# Nanobody changes at the surface of UPF0235 protein E6J13_16115

Target, the bacterial UPF0235 protein E6J13_16115: MTAATTRLKVRVSPGSRRPGIAGRHGDAWKVRVAAPPEDGKANEAVLRLLAETLDVPRSSVTLVSGQTSRDKIVVLNGLEQAQTERLLASAGKEGER

Starting nanobody, numbered sequentially rather than by an antibody scheme: QVQLQESGGGLVQPGGSLRLSCAASGRTFNTRHESWFRQAPGKEREFVATAMVRTGRTFYADSVQGRFTVSRDNAKNTVYLQMNSLKPEDTAVYYCAILGTLRSGELQFYWGQGTQVTVSS

In silico complex, binder last:
Amino acid sequence: MTAATTRLKVRVSPGSRRPGIAGRHGDAWKVRVAAPPEDGKANEAVLRLLAETLDVPRSSVTLVSGQTSRDKIVVLNGLEQAQTERLLASAGKEGER
Amino acid sequence: QVQLQESGGGLVQPGGSLRLSCAASGRTFNTRHESWFRQAPGKEREFVATAMVRTGRTFYADSVQGRFTVSRDNAKNTVYLQMNSLKPEDTAVYYCAILGTLRSGELQFYWGQGTQVTVSS
Repeated sequence: MTAATTRLKVRVSPGSRRPGIAGRHGDAWKVRVAAPPEDGKANEAVLRLLAETLDVPRSSVTLVSGQTSRDKIVVLNGLEQAQTERLLASAGKEGER
Repeated sequence: QVQLQESGGGLVQPGGSLRLSCAASGRTFNTRHESWFRQAPGKEREFVATAMVRTGRTFYADSVQGRFTVSRDNAKNTVYLQMNSLKPEDTAVYYCAILGTLRSGELQFYWGQGTQVTVSS
């Protein structure tokens, strides 16, 4: 039996004063990070935010597409798709408080 | 090398209850998630429940919300899934899964062997 994995589409908003999961737009998760957009800083911030939000090791979170785009694809090792989406939905609601 | 063994499955009538157990043996590691999945014949494996060990928060699939509860006995290193108000559509092999890390930081993910739950109407 293979390890669970999740593939996420993410739309990144860099330079935010309110980092966090900002809900969904279509099939993508909106993610705000404080880091600026330059030279991969927002990329690392997005991966760290996802790892912290989902309580998984940073090593389980990989950017596989969108290194220079606000539209990114991230792979999570160790979490199943519906499992991850349930966790992110909960985090987005808490961030709206 | 960690081995997970589920137990507590069986045949039950609709409306009944079962408690599944998942016991871990072998090398210890820093557990992050303890999860339950199920797979019915001819269907894809589906998520049932997760406990996030560090925060104690639990999450459930919509199909089981309010009927199933995940819990842990730290002294026994055992995870439980309490299943109430069982329905025929809950019939499946149930698997536990554990995500964590070794002290080295290496990611560890393990599946259990599975236990059959049959809800017969």

The target site combined a helix carrying Gln83, Arg86, Leu87 and Ser90, the stretch from Leu54 to Ser60, the Gly78–Glu80 loop and the N-terminus. The binder covered it with its CDR loops and part of its framework. All structures and binding verdicts here came from computation, not experiment. Each candidate was built from and compared with the reference, the best design up to that point.

## Phe109Tyr

Phe109Tyr, in CDR3, gave a poorer predicted binder. Phenylalanine had rested against the target's Ala3, Ala4 and Gly78. Tyrosine kept Ala4 and hydrogen-bonded to Gln83 and the Glu80 backbone, but the binder's His33 lost its contacts with target Asp55 and Leu79. The new bonds may have come at the cost of fit elsewhere.

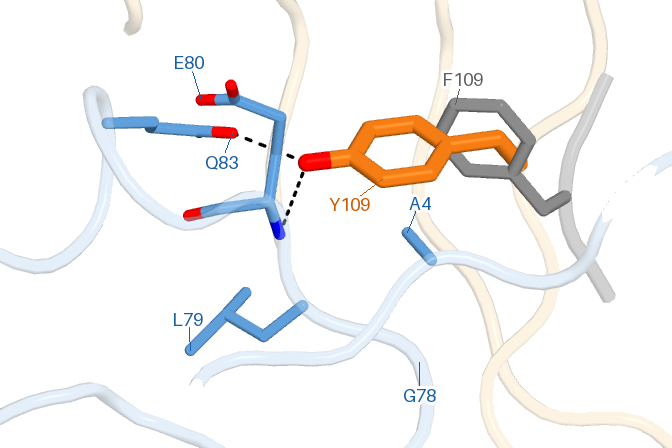
Phe109Tyr near target Ala4, Glu80 and Gln83, with the old binder superposed on the new pose (old side chain gray, new orange, target residues blue). Here and below, any dashes link polar atoms that lie close in one sampled model; only those that persist from model to model count as bonds in the text.

## His33Met

With His33Met in CDR1, the candidate ranked worse. Histidine had hydrogen-bonded to the target backbone at Leu54 and Asp55 and leaned on Leu79, whereas methionine reached only Leu87. Its nonpolar side chain cannot donate such bonds, a likely reason for the drop.

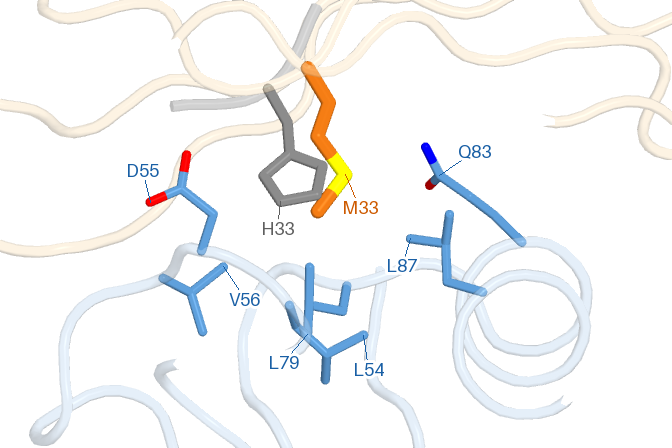
His33Met among target Leu54, Asp55, Leu79 and Leu87.

## Arg32Lys/His33Phe/Arg54Tyr

Arg32Lys/His33Phe/Arg54Tyr, spanning CDR1 and CDR2, ranked far worse, and the binder could not be placed reliably. Target Asp55 had been engaged by Arg32's salt bridge, His33's backbone bond and contact with Arg54. Altering all its partners together may have been too disruptive, though no single change could be blamed.

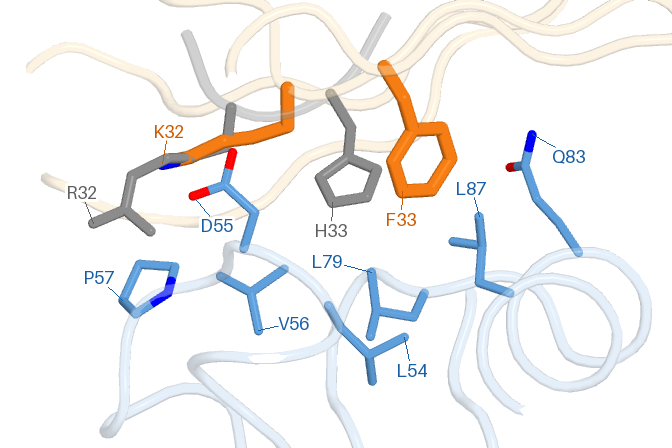
His33Phe and Arg32Lys near target Leu54, Asp55 and Pro57.

## His33Ile

His33Ile alone was predicted to bind far worse and left the pose uncertain. Isoleucine, like methionine, lacks a side-chain donor for the target backbone. Its branching close to the main chain may have made the fit harder still.

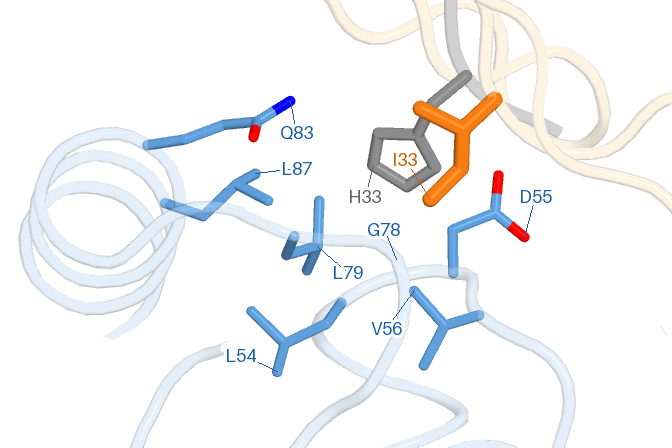
His33Ile beside target Leu54, Asp55 and Leu79.

## Phe109Gln

Phe109Gln ranked about level with the reference, which was retained. Glutamine gave up the ring's contacts with target Ala3 and Ala4 and only grazed Gly78, Glu80 and Gln83. The ring therefore seemed dispensable, although the binder's His33 also gained a bond to Gln83 that may have compensated.

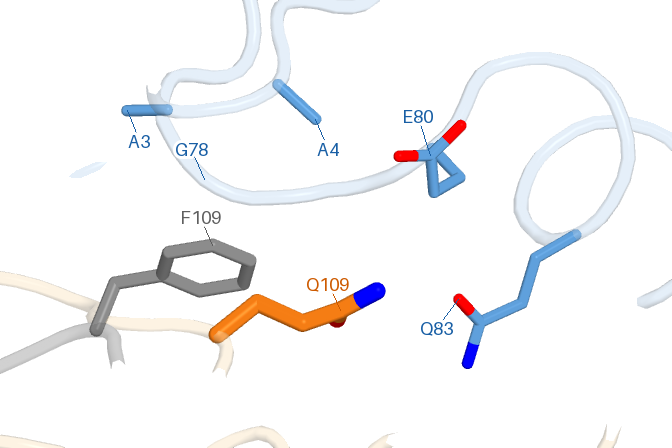
Phe109Gln near target Ala4, Gly78, Glu80 and Gln83.

## Phe59Tyr

Predicted binding was essentially unchanged by Phe59Tyr in CDR2, and the change was not kept. Both rings lay against the target helix at Arg86, Leu87 and Ser90, and the added hydroxyl found no hydrogen-bond partner on the target.

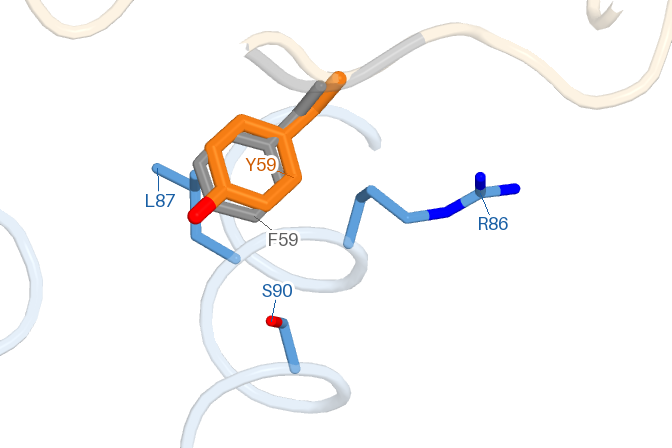
Phe59Tyr against target Arg86, Leu87 and Ser90.

## Leu99Tyr

The CDR3 change Leu99Tyr ranked worse. Tyrosine kept leucine's contact with target Gly78 and added Val56, while the binder's Leu107 lost Asn77. The larger ring may have crowded the loop, but the contacts offered no clear explanation.

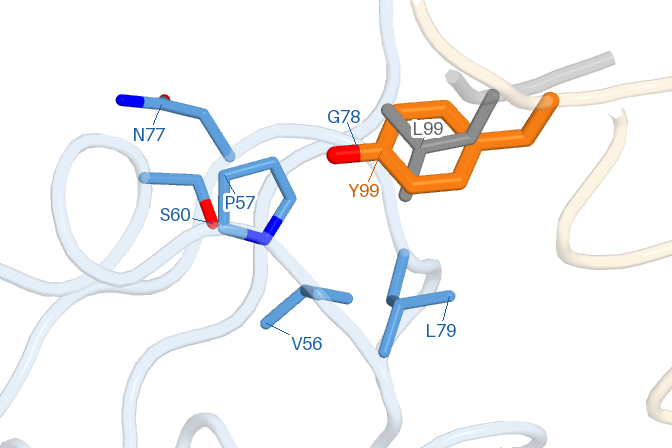
Leu99Tyr near target Val56, Asn77 and Gly78.

## Phe29Ser/His33Phe/Phe109Glu

Phe29Ser/His33Phe/Phe109Glu was a far poorer predicted binder, with no dependable pose. Phe29 had made no steady target contact but may have supported CDR1 from within. Phe33 removed histidine's hydrogen-bonding groups, and Glu109 put a negative charge where it could meet target Glu80. Any of these might have contributed.

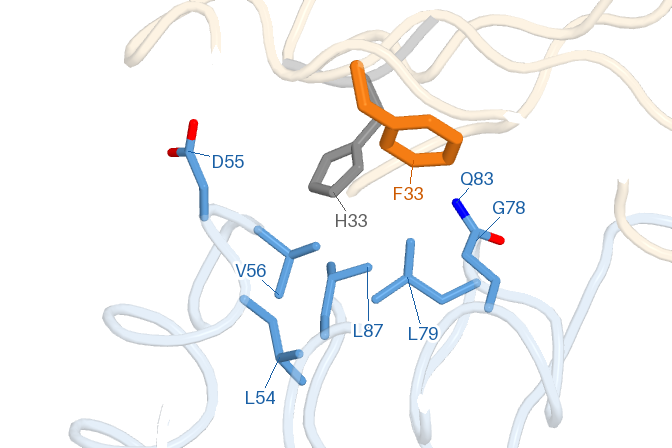
His33Phe, superposed on the earlier pose, near target Leu54, Asp55 and Leu79.

## Arg32Ser/His33Leu/Gly105Asp

For Arg32Ser/His33Leu/Gly105Asp, the ranking was far worse and the binding mode unresolved. Serine could not replace the salt bridge to target Asp55, nor leucine the bonds to the neighbouring backbone. Gly105, in CDR3, had only brushed target Ser59, and its effect could not be separated.

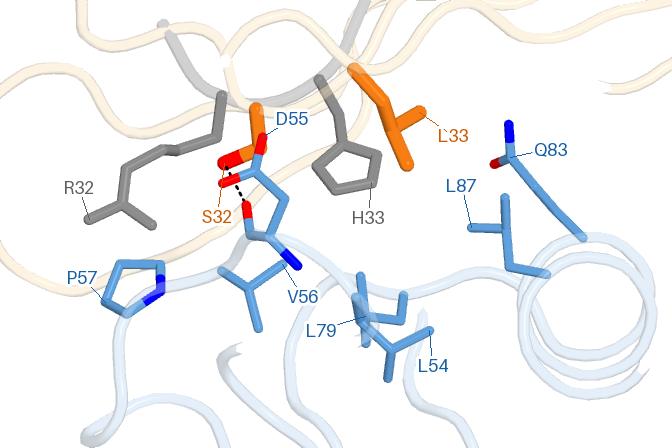
His33Leu and Arg32Ser near target Leu54, Asp55 and Pro57.

## His33Met/Met52Lys/Phe109Arg

His33Met/Met52Lys/Phe109Arg was predicted to bind worse. Met33 again met only target Leu87. In CDR2, Met52 had touched target Leu54, Asp55 and Leu87, and lysine traded the Leu87 contact for a bond to the Thr53 backbone. Arg109 bonded to Gln83. These polar additions did not make up the deficit already seen with Met33 alone.

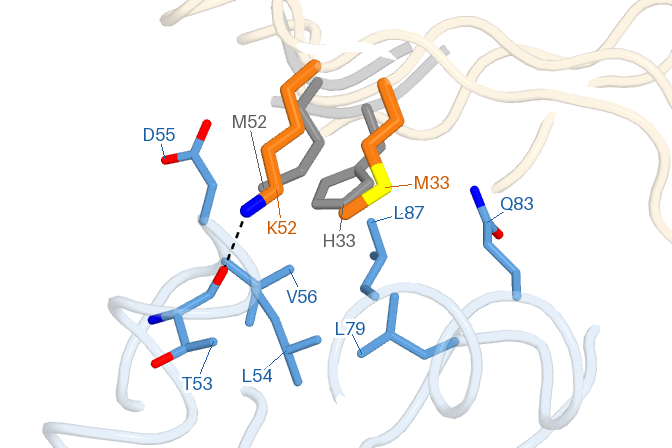
His33Met and Met52Lys near target Thr53, Leu54, Asp55 and Leu87.

## Arg32Trp/His33Trp/Met52Trp

Arg32Trp/His33Trp/Met52Trp ranked far worse and produced no trustworthy complex. The original side chains had all converged on target Asp55. Tryptophans there removed the salt-bridging charge and probably brought more bulk than the surface could accommodate.

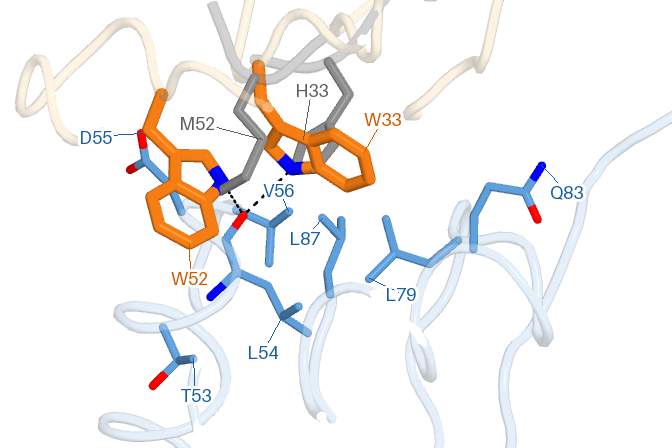
His33Trp and Met52Trp around target Leu54, Asp55 and Leu87.

## Arg54Lys

Arg54Lys, in CDR2, gave a better predicted binder and became the reference. Lysine lay against target Asp55 just as arginine had, keeping a positive charge near the carboxylate with a smaller head group. The unchanged contacts did not explain the gain.

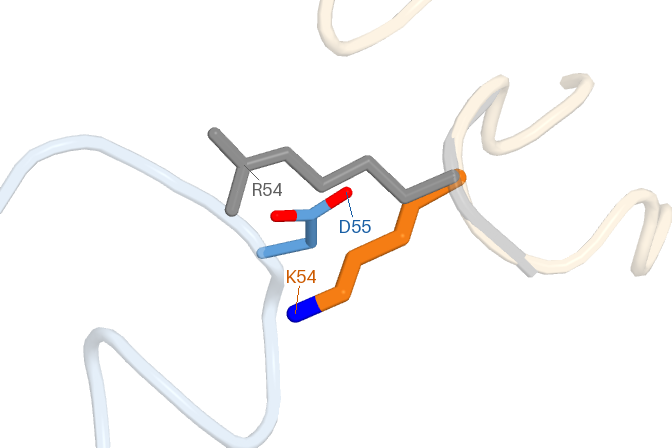
Arg54Lys beside target Asp55.

## Arg57Asn

Adding Arg57Asn in CDR2 made the design rank better, and it was carried forward with Lys54. Arginine had hydrogen-bonded to target Ser90 and formed a salt bridge with Glu94, while asparagine made no lasting contact in this model. A long, flexible side chain at the rim may have cost more to immobilize than its bonds returned.

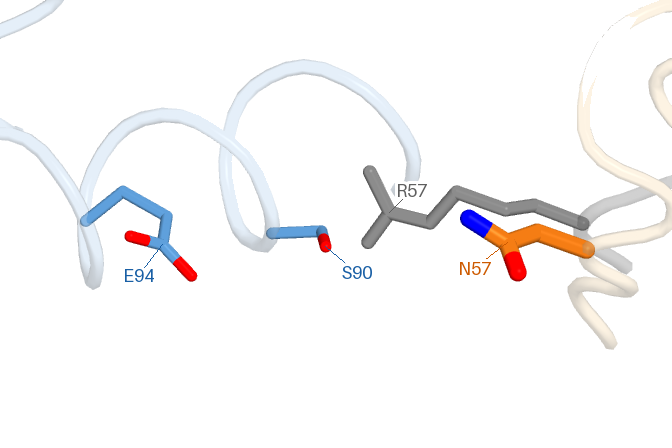
Arg57Asn near target Ser90 and Glu94.

## Phe109Tyr with Lys54 and Asn57

On this reference, Phe109Tyr was predicted to bind far worse. Tyrosine again gave up target Ala3 and Gly78 and bonded to Gln83 and the Glu80 backbone, and the binder's His33 again lost Asp55 and Leu79. Disturbing His33 was probably not the whole cause, since Gln109 had broken the same contacts without penalty.

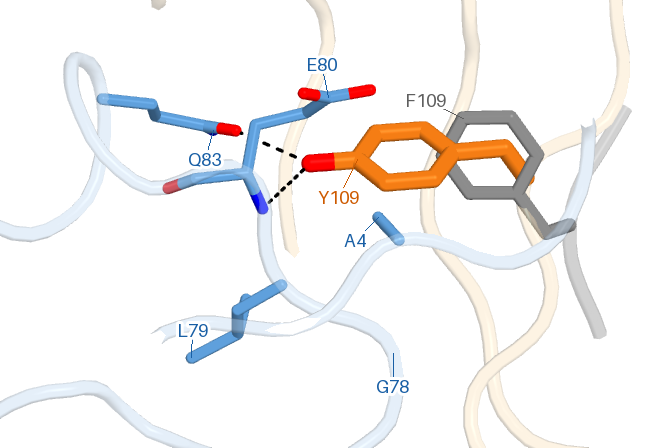
Phe109Tyr near target Leu79, Glu80 and Gln83, with the old binder superposed on the new pose.

## Arg32Asn/Lys54Tyr/Leu99Tyr

The candidate with Arg32Asn/Lys54Tyr/Leu99Tyr ranked far worse. Asn32 bonded to the backbone of target Asp55 but could not form the salt bridge, and Tyr54 made no steady contact. Tyr99 bonded to target Ser60 and the Asn77 backbone, while the binder's His33 swapped its usual backbone partners for Gly78. Together, the changes appeared to loosen the hold on Leu54 and Asp55.

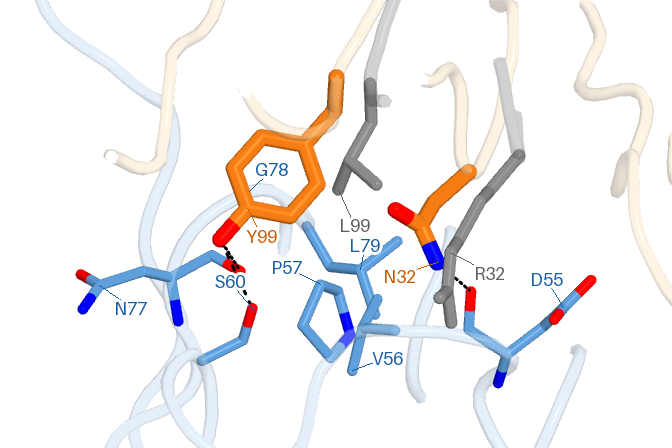
Leu99Tyr and Arg32Asn near target Asp55, Ser60, Asn77 and Gly78.

## His33Arg/Lys54Arg/Phe109Gln

His33Arg/Lys54Arg/Phe109Gln was a poorer predicted binder. Arg33 kept the bond to the target's Leu54 backbone and added one to Gln83, but lost Leu79 and the Asp55 backbone. Arg54 formed a salt bridge with Asp55, and Gln109 had no steady partner. A donor at position 33 was not enough in this combination.

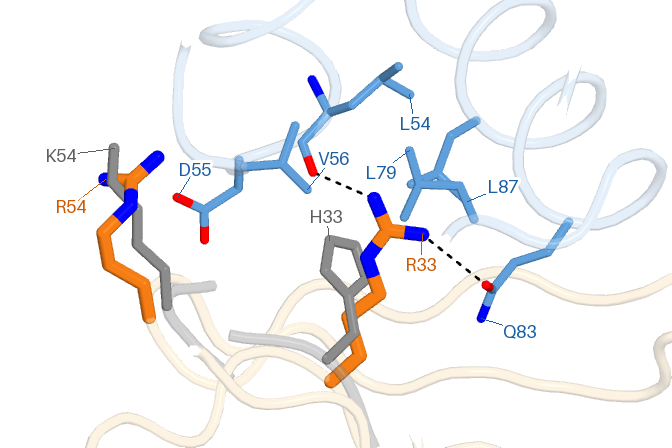
His33Arg and Lys54Arg near target Leu54, Asp55 and Gln83.

## Lys54Arg

Lys54Arg by itself ranked far worse. Arginine turned lysine's glancing contact with target Asp55 into a salt bridge, yet the binder's Arg32 lost its close packing with that residue, and Thr50 and Phe109 also lost contacts. The arginines may have competed for Asp55. The result agreed with the earlier preference for lysine.

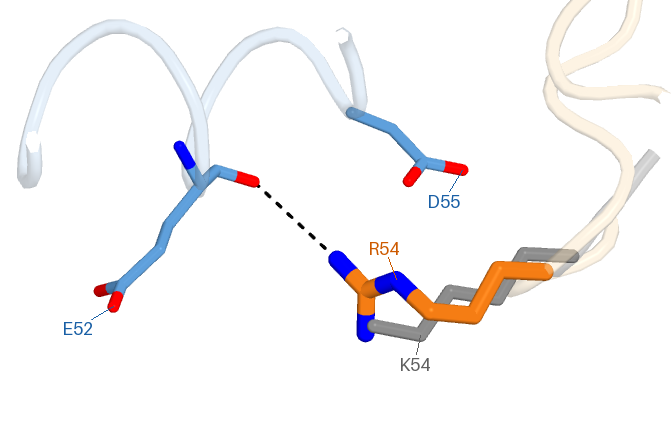
Lys54Arg near target Glu52 and Asp55.

## His33Tyr/Phe59Val/Thr101Val

His33Tyr/Phe59Val/Thr101Val was predicted to bind better and became the reference. Tyr33 kept the bond to the target's Leu54 backbone, lost the one to Asp55, and nestled among Leu54, Leu79, Gln83 and Leu87. The binder's Arg32 picked up a bond to the Asp55 backbone. Val59 still met target Arg86 and Leu87 but not Ser90, and Val101 in CDR3 gave Pro57 a wholly nonpolar partner. Tyrosine's pairing of a donor with a broad ring plausibly suited this pocket, but none of the changes was tested alone.

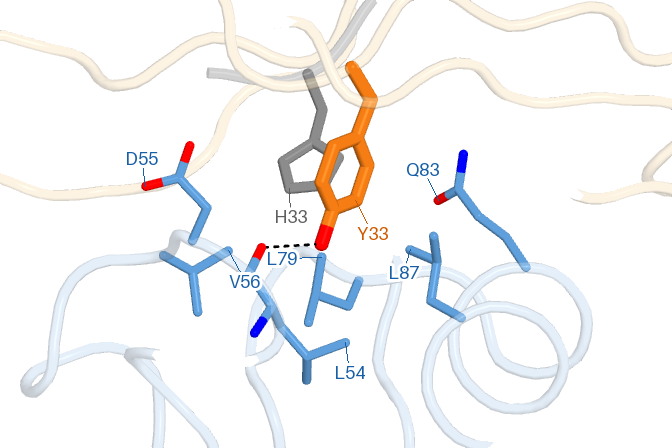
His33Tyr among target Leu54, Leu79, Gln83 and Leu87.

## Ser35Lys/Val101Phe/Gly105Ile

Ser35Lys/Val101Phe/Gly105Ile ranked far worse, with no reliable placement on the target. Ser35, in CDR1, had hydrogen-bonded to target Gln83 in a space probably too tight for lysine. The other changes enlarged CDR3 residues facing target Pro57, so crowding was plausible at either spot.

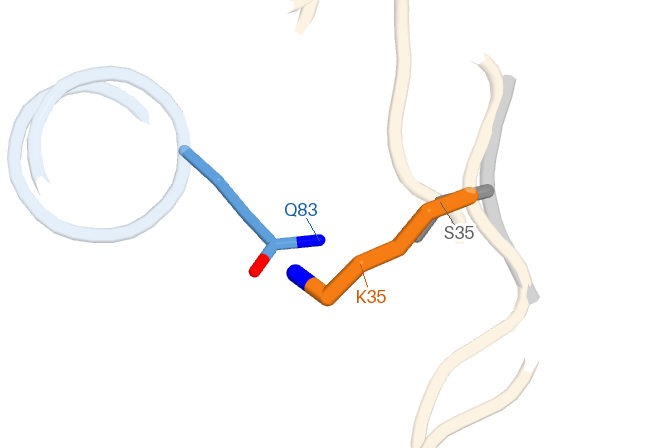
Ser35Lys, superposed on the earlier pose, beside target Gln83.

## The resulting design

The best design carried His33Tyr/Arg54Lys/Arg57Asn/Phe59Val/Thr101Val. It ranked far better than the start, and its predicted interface was confident.

Final sequence: QVQLQESGGGLVQPGGSLRLSCAASGRTFNTRYESWFRQAPGKEREFVATAMVKTGNTVYADSVQGRFTVSRDNAKNTVYLQMNSLKPEDTAVYYCAILGVLRSGELQFYWGQGTQVTVSS

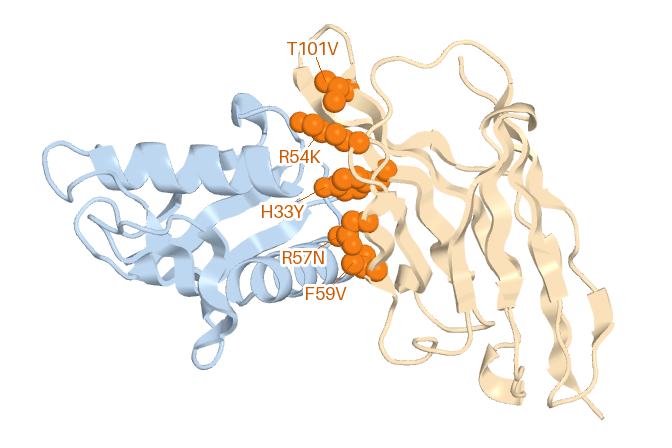
The whole final complex, with the target pale blue, the binder pale orange and side chains that differ from the start as orange spheres.

## What the predictions favor

At the centre, the predictions favored a ring that can donate a hydrogen bond at binder position 33, reaching the target's Leu54 backbone while contacting Leu79. Histidine did this, and tyrosine in the best design also covered Leu87, alongside the binder's Met52. Target Asp55 was best served by a salt bridge from Arg32 with Lys54 nearby, although position 32 was never changed alone.

Along the target helix, the binder's small polar Ser35 and Thr50 bonded to Gln83, Phe47 and Val59 supplied nonpolar cover, and Asp62 and the Tyr60 backbone held Arg86. The short Asn57, which bonded to Ser90 in the final model, was preferred to arginine. In CDR3, nonpolar Val101 and Leu107 covered target Pro57, with Leu107 extending to the Gly78 loop, while position 109 accepted phenylalanine or glutamine.

The predictions argued against purely nonpolar side chains at binder position 33, arginine at 54, tyrosine at 99 or 109, and several bulky substitutions at once. An extra hydrogen bond or salt bridge was no guarantee of better predicted binding, and the favored designs preserved the hold on the target's Leu54 and Asp55.